Biochemist: The target is a NUDIX hydrolase from Micrococcales, or possibly one domain of it.

Its sequence is: MEPPLAVDRNGQRLIELRPADEPTTAEADGLPCPLSLVVLTHQSRVLFGVNRWRMQWELPGGMIDAGETPRAAATRELQEETGVLVNEDDLRWVGLAVFDLLDPARRELAAVYDVVVLAPPLAHPTEELIRVGWIDLGDAPSDASPLDLAIARGTTEPGASLVSGR

The starting minibinder, 65 residues long, is: MTEEEKKARFLERYVKKAIRIENYYAKFYEGKGDYEMAKKLVELYLKYIKKAYKNGDYNFLDYPR

This is the structural model for those sequences.
């Protein structure tokens, strides 16, 4: 059994960021893939928001709707939660985040995208993310999701798209 | 605007979200013949809806988004 990349306050685990083909539905590798996440970087800092229910800093993202691709969901959720607009085609497919969840014990996936923007986007709080901010991954706040931090740290590979965030 | 209006909006959005989540897991696990897991996850999300409604609290427990 390999050690997890991170464990959260409820004992849920990020196992790996798995290279894979980009899924077109909310399923991948025979597992549920209900979630899309976006690692949006500007000047070496990553956009996070404080989730109103969990009260921790998290990557923007959310559930993939029926009939929606994970890429479309990533774009939609980024805009809905932070107000940030990016072109769907400018998101770089990164891979699948693999989680071991509890109650009940199960494995699920998230579709992970990233993008590097050259101009500071106009991010703002929403009903779901009550604060937004730019996190230096080398000096992250203690109340950030350790799972989301690990995802963001694992996506700093070369080849991220460079776009204007306006 | 008012506390009652905020609560009504939250509950409406929360119920819609929970129904979508419930339908997703039911479809996925029933499609694989794992009716026990489908049942567990459906019951879990119904429990959270009931808890939120009873307490007037907006908390989801920490599940994957």
């Amino acid at each position: 059994m390999e050690p997890p990349l991170a464990v959260d306050r409820n004992g849920q685990r990020l196992i790996e960021l798995r290279p894979a083909d980009e899924p077109t539905t909310a399923e991948a590798d025979g597992l549920p893939c209900p979630l899309s996440l976006v690692v949006l970087t500007h000047q070496s800092r990553v956009l996070f928001g404080v989730n109103r229910w969990r009260m921790q800093w998290e990557l923007p993202g959310g559930m993939i709707d029926a009939g929606e691709t994970p890429r479309a969901a990533a774009t939609r959720e980024l805009q809905e939660e932070t107000g940030v607009l990016v072109n769907e085609d400018d998101l770089r497919w990164v891979g699948l985040a693999v989680f071991d969840l509890l109650d009940p014990a199960r494995r699920e996936l998230a579709a992970v995208y990233d993008v590097v923007v050259l101009a500071p986007p106009l991010a703002h709080p929403t009903e779901e993310l009550i604060r937004v901010g730019w996190i230096d991954l080398g000096d992250a706040p203690s109340d950030a999701s350790p799972l989301d931090l690990a995802i963001a740290r694992g996506t700093t590979e070369p080849g991220a798209s460079l776009v204007s965030g306006r | 605007m008012t506390e009652e209006e905020k609560k009504a909006r939250f509950l409406e959005r929360y119920v819609k979200k929970a129904i979508r989540i419930e339908n997703y897991y039911a479809k996925f696990y029933e499609g694989k013949g794992d009716y026990e897991m489908a049942k567990k996850l459906v019951e879990l999300y119904l429990k959270y809806i009931k808890k939120a409604y009873k307490n007037g609290d907006y908390n989801f427990l920490d599940y994957p988004r």

Where does it sit?

Structural biologist: Its first helix runs from the target's Trp53 and acidic Glu127–Glu128 loop, past Met63, to Pro32. Its second helix meets target Pro104, and its tail lies by target Arg54. All structures and binding effects here are computed, and none is measured.

Biochemist: In helix 1, binder Tyr24 rests on target Ala26, Pro32 and Pro34 and hydrogen-bonds to the backbone of Ala26 and Cys33. True or false: Y24H boosts predicted affinity.

Structural biologist: False; predicted affinity drops. Histidine keeps target Pro34 but turns toward Met63 and Ile64, bonding to the latter's backbone. The smaller, polar ring probably covers the proline patch less well.

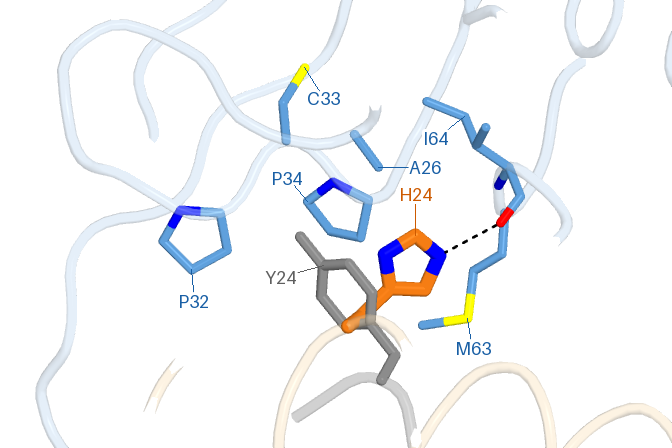
Y24H, with the old side chain gray, the new one orange, and target residues including Ala26, Pro34 and Ile64 blue. Only one of the repeated predictions is pictured each time, with dashes for its possible hydrogen bonds; the text goes by what most predictions agree on, which may be fewer bonds.

Biochemist: Binder Ile21 touches target Met63, while binder Phe28 covers target Glu27, Leu31 and Pro32. Is the I21L, F28N candidate predicted to bind more strongly?

Structural biologist: No, it appears to bind far more weakly. No reliable pose emerges, so contacts cannot explain it. Losing the aromatic cover is a plausible cause, but neither mutation is isolated.

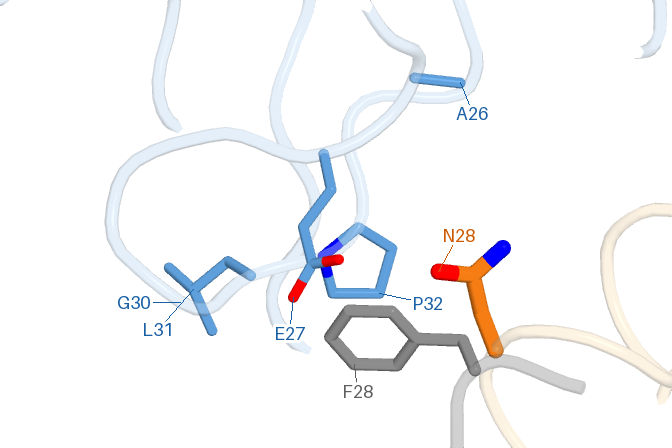
F28N beside target Glu27, Leu31 and Pro32.

Biochemist: Returning to the binder's Tyr24 on the proline patch, is it correct that Y24M outperforms the baseline?

Structural biologist: Incorrect; it is predicted to underperform badly. Methionine reaches target Ala26 and Pro34 but loses Pro32 and the backbone hydrogen bonds. A flexible chain seems a poor substitute for a broad ring.

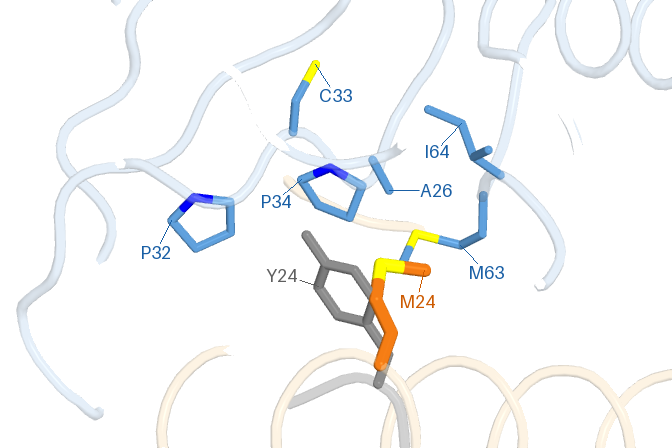
Y24M beside target Ala26, Pro32 and Pro34.

Biochemist: Binder Arg13, in helix 1, forms a salt bridge with target Glu127. Your verdict on R13K: tighter, looser or the same?

Structural biologist: Tighter, by prediction, and it becomes the baseline. Lysine keeps the bridge, and binder Tyr25 gains a hydrogen bond to target Arg106. The local contacts do not explain the gain.

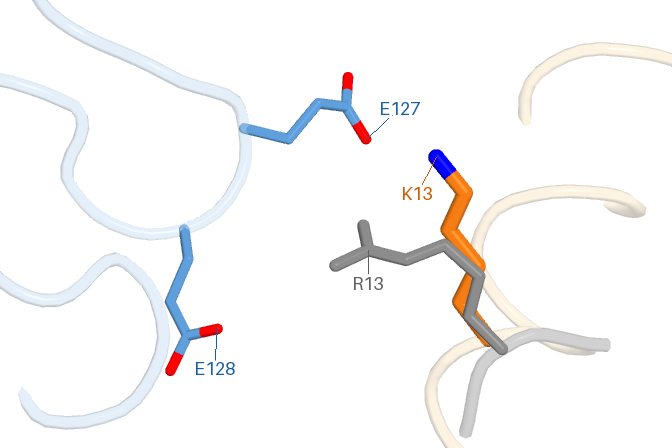
R13K near target Glu127 and Glu128.

Biochemist: In the binder's tail, Asn59 has no steady contact and Tyr63 only grazes target Arg54. True or false: N59A with Y63W raises affinity.

Structural biologist: True, predicted affinity rises, and both carry forward. Ala59 merely brushes target Trp53, while Trp63 settles against target Phe99 and Leu101 and hydrogen-bonds to Glu108. The indole, offering a wide nonpolar face and a donor, is the likelier contributor, though the mutations are not separated.

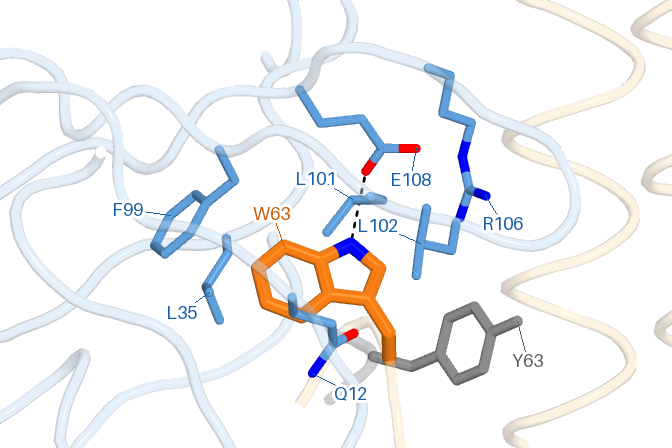
Y63W among target Phe99, Leu101 and Glu108.

Biochemist: Binder Ile21 leans on target Met63. Is I21V predicted to bind more strongly?

Structural biologist: No, it appears comparable, so the baseline stays. Valine still reaches Met63, suggesting that a smaller branched side chain suffices.

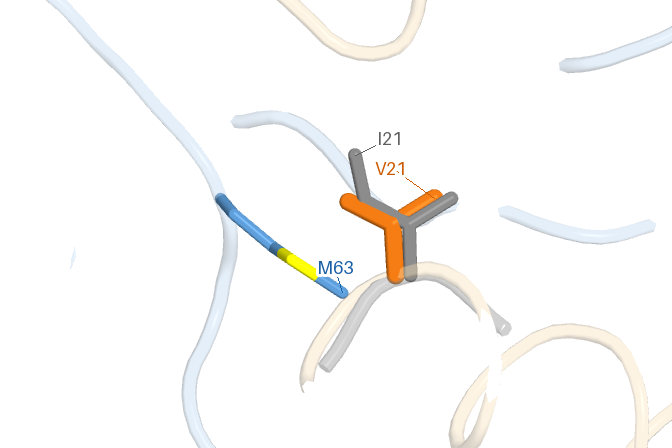
I21V beside target Met63.

Biochemist: Binder Tyr48, in helix 2, has no steady partner, and the tail's Asp62 skims target Asn10, Gln12, Trp53 and Arg54. Is it correct that Y48K with D62S beats the baseline?

Structural biologist: Incorrect; it is predicted to underperform. Lys48 finds no partner, Ser62 only brushes target Asn10 and Arg54, and binder Lys13 loses its salt bridge. Removing negative charge near Arg54 may contribute.

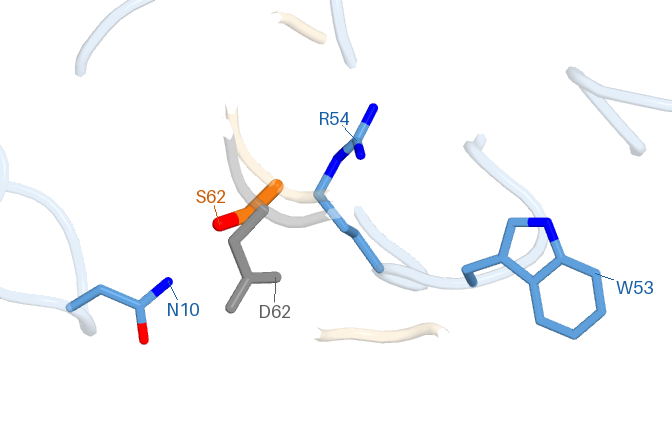
D62S near target Asn10, Trp53 and Arg54.

Biochemist: Y24F removes the hydroxyl that bonds binder Tyr24 to the target backbone. Tighter, looser or the same?

Structural biologist: About the same in the prediction, so tyrosine stays. Phenylalanine retains target Ala26, Pro32, Pro34 and Met63. Alongside histidine and methionine, this suggests the six-membered ring matters more than the hydrogen bonds.

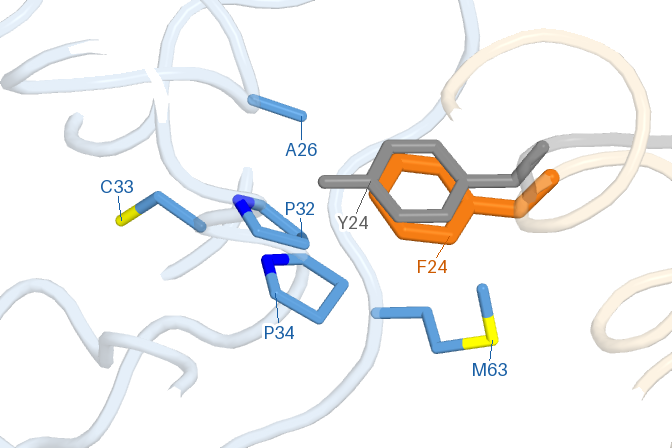
Y24F beside target Ala26, Pro32, Pro34 and Met63.

Biochemist: Binder Leu41, in helix 2, meets target Pro104 and Arg106. Binder Tyr48 is unengaged, and the tail's Leu61 touches target Trp53 and makes a backbone hydrogen bond with Arg54. True or false: L41V, Y48K and L61V together improve affinity.

Structural biologist: False; predicted affinity falls sharply. Val41 keeps only Pro104, Lys48 has no partner, and Val61 keeps Trp53 without the backbone bond. Shortening both leucines may loosen the fit, but the blame cannot be assigned.

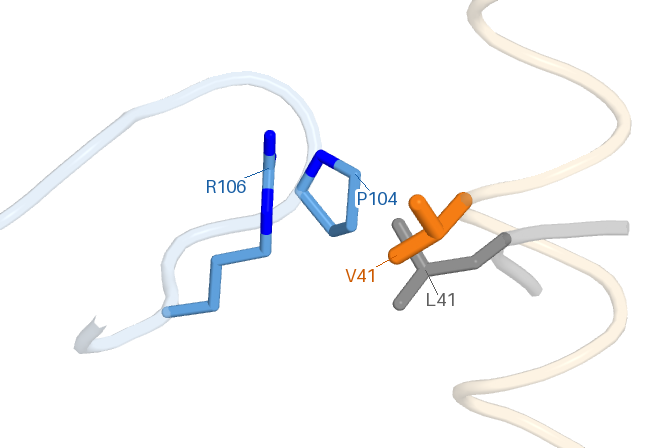
L41V beside target Pro104 and Arg106.

Biochemist: Binder Phe28 covers the target's Pro32 loop, binder Trp63 engages target Phe99, Leu101 and Glu108, and binder Arg65 lies on target Arg54 and pairs with Asp148. Is F28A, W63M, R65N predicted to bind more strongly?

Structural biologist: No, it appears much weaker, and the pose shifts. Ala28 retains only Pro32, while the new methionine and asparagine make no steady contact. Stripping two aromatics and a salt bridge probably removes too much anchoring.

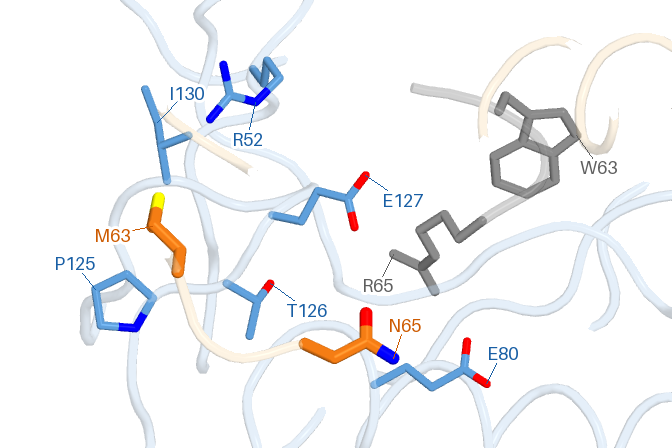
R65N and W63M, with the old binder laid onto the new pose, near target Arg52, Glu80 and Glu127.

Biochemist: Binder Arg9, in helix 1, and Tyr48 lack steady contacts, while Leu41 touches target Pro104 and Arg106. Is it correct that R9L, L41V, Y48K outperforms the baseline?

Structural biologist: Correct, as predicted here, and all three join the baseline. Leu9 lies against target Arg52 and Trp53, Val41 keeps both partners, and Lys48 pairs with target Asp103. L41V and Y48K also appear in the much poorer L61V candidate, so the difference probably lies in adding Leu9, keeping Leu61, or both.

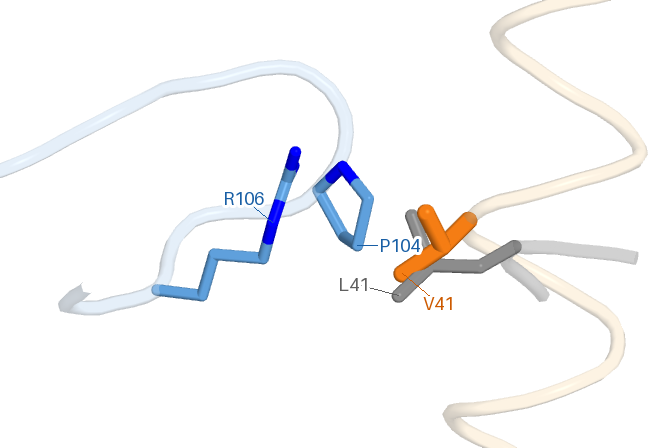
L41V with target Pro104 and Arg106.

Biochemist: Binder Lys40 and Val41 both contact target Pro104, and the tail's Pro64 rests on target Pro34 and Met63. Your verdict on K40S, V41Y, P64A?

Structural biologist: Far looser, by prediction, with a shifted pose. Ser40 loses contact and Ala64 scarcely reaches Met63, although Tyr41 touches Pro104 and hydrogen-bonds to target Arg106. Lost packing, added bulk and a floppier tail could each contribute.

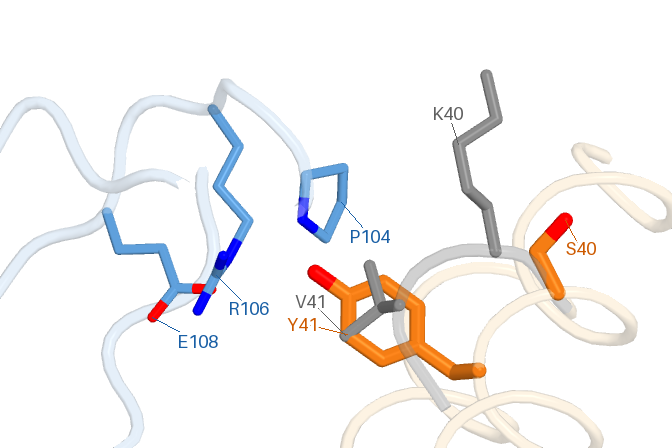
V41Y and K40S near target Pro104, Arg106 and Glu108.

Biochemist: Binder Asp62 now forms a salt bridge with target Arg54. True or false: D62I boosts affinity.

Structural biologist: False; computed affinity drops steeply. Isoleucine has no steady partner, and binder Leu61 loses target Asp8 and Arg9. The charge pair likely helps hold the tail in place.

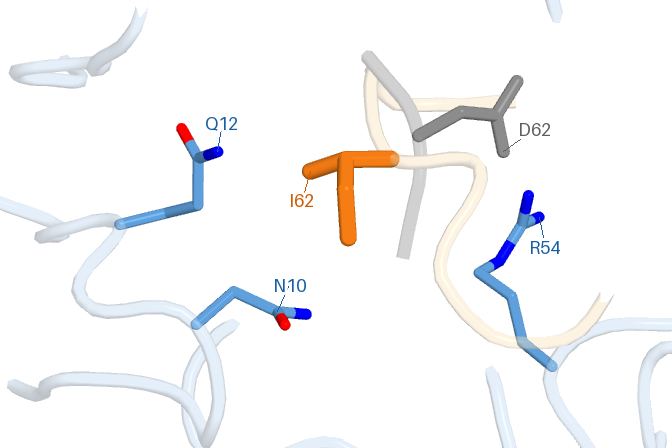
D62I near target Asn10, Gln12 and Arg54.

Biochemist: In helix 1, binder Arg20 lies on target Met63, bonds to its backbone and pairs with Asp65, near the target's positive Arg76. Is R20K, with D62S replacing Arg54's partner, predicted to bind more strongly?

Structural biologist: No, it appears far weaker. Lys20 keeps the packing and salt bridge but not the backbone bond. Ser62 trades its bridge for a hydrogen bond to target Gln12, and neighboring tail contacts disappear. Either loss could matter.

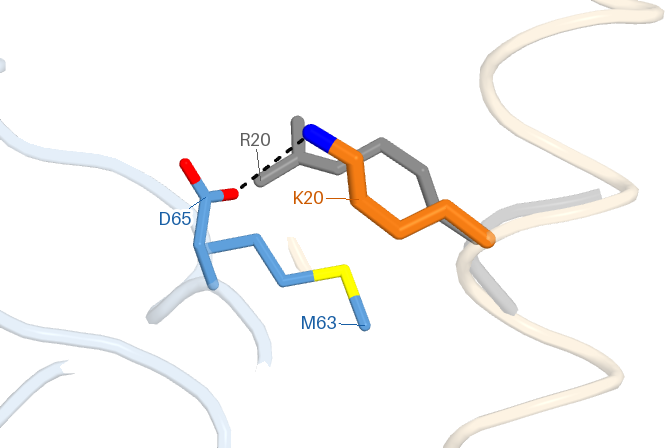
R20K beside target Met63 and Asp65.

Biochemist: Binder Lys17, in helix 1, sits near target Arg54, another positive charge. Is it correct that K17V outperforms the baseline?

Structural biologist: Incorrect; predicted binding is much worse. Valine makes no steady contact, and binder Arg20 loses its backbone bond and salt bridge. Valine's poor helix preference may disturb the neighbors, outweighing any relief from repulsion.

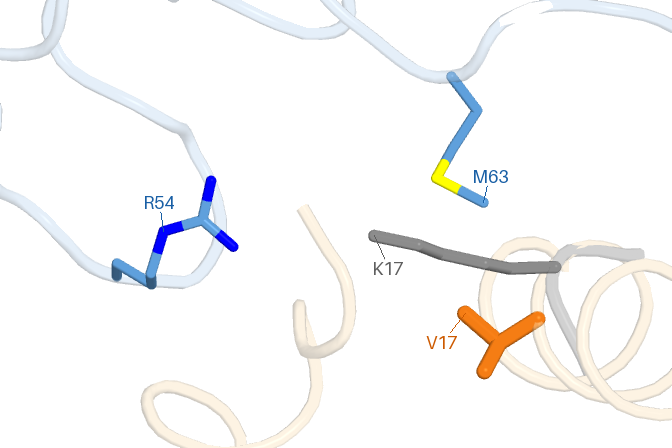
K17V near target Arg54 and Met63.

Biochemist: Binder Phe10 touches target Trp53, binder Arg20 holds target Met63 and Asp65, and binder Ala59 makes a backbone hydrogen bond with target Arg9. For F10Y, R20K, A59G: tighter, looser or the same?

Structural biologist: Looser, the prediction says. Tyr10 adds target Arg52 and a hydrogen bond to Trp53, but Lys20 and Gly59 lose the backbone bonds. Both candidates containing R20K fare worse, which hints that arginine's forked head is useful, without isolating it.

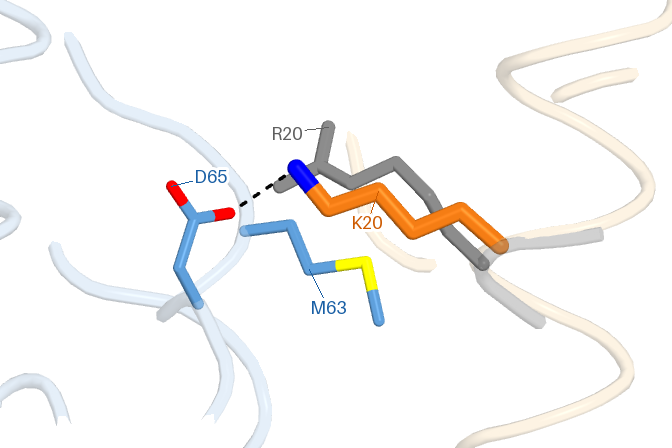
R20K with target Met63 and Asp65.

Biochemist: Which candidate is best overall?

Structural biologist: The one carrying R9L, R13K, L41V, Y48K, N59A and Y63W. It is predicted to bind far better than the start, with a confidently modelled interface.

Its sequence is: MTEEEKKALFLEKYVKKAIRIENYYAKFYEGKGDYEMAKKVVELYLKKIKKAYKNGDYAFLDWPR

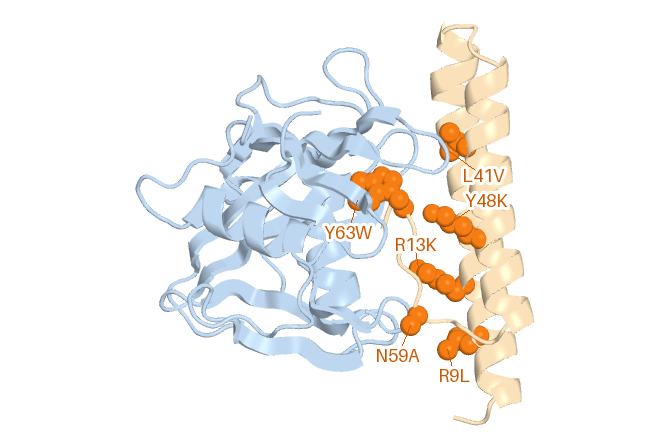
The whole final complex, with the target pale blue, the binder pale orange and side chains that differ from the start as orange spheres.

Biochemist: What does this target want from a binder?

Structural biologist: On helix 1, the predictions favor a six-membered aromatic ring at 24, and probably 28, over the target's Pro32 loop. They also favor nonpolar residues at 9, 10 and 14 around target Trp53, isoleucine or valine at 21 against Met63, lysine at 13 facing the acidic loop, lysine at 17, and probably arginine at 20 toward target Asp65.

Helix 2 covers target Pro104 with a compact nonpolar residue at 41, while its Lys48 can pair with target Asp103. The favored tail has Leu61, Asp62 facing target Arg54, Trp63 on target Phe99 and Leu101, then Pro64 and an Arg65 that reaches target Asp148, though several of these preferences rest on combined mutations.

The predictions argue against histidine or methionine at 24, valine at 17, removing the charge at 62, and shrinking several anchoring side chains at once.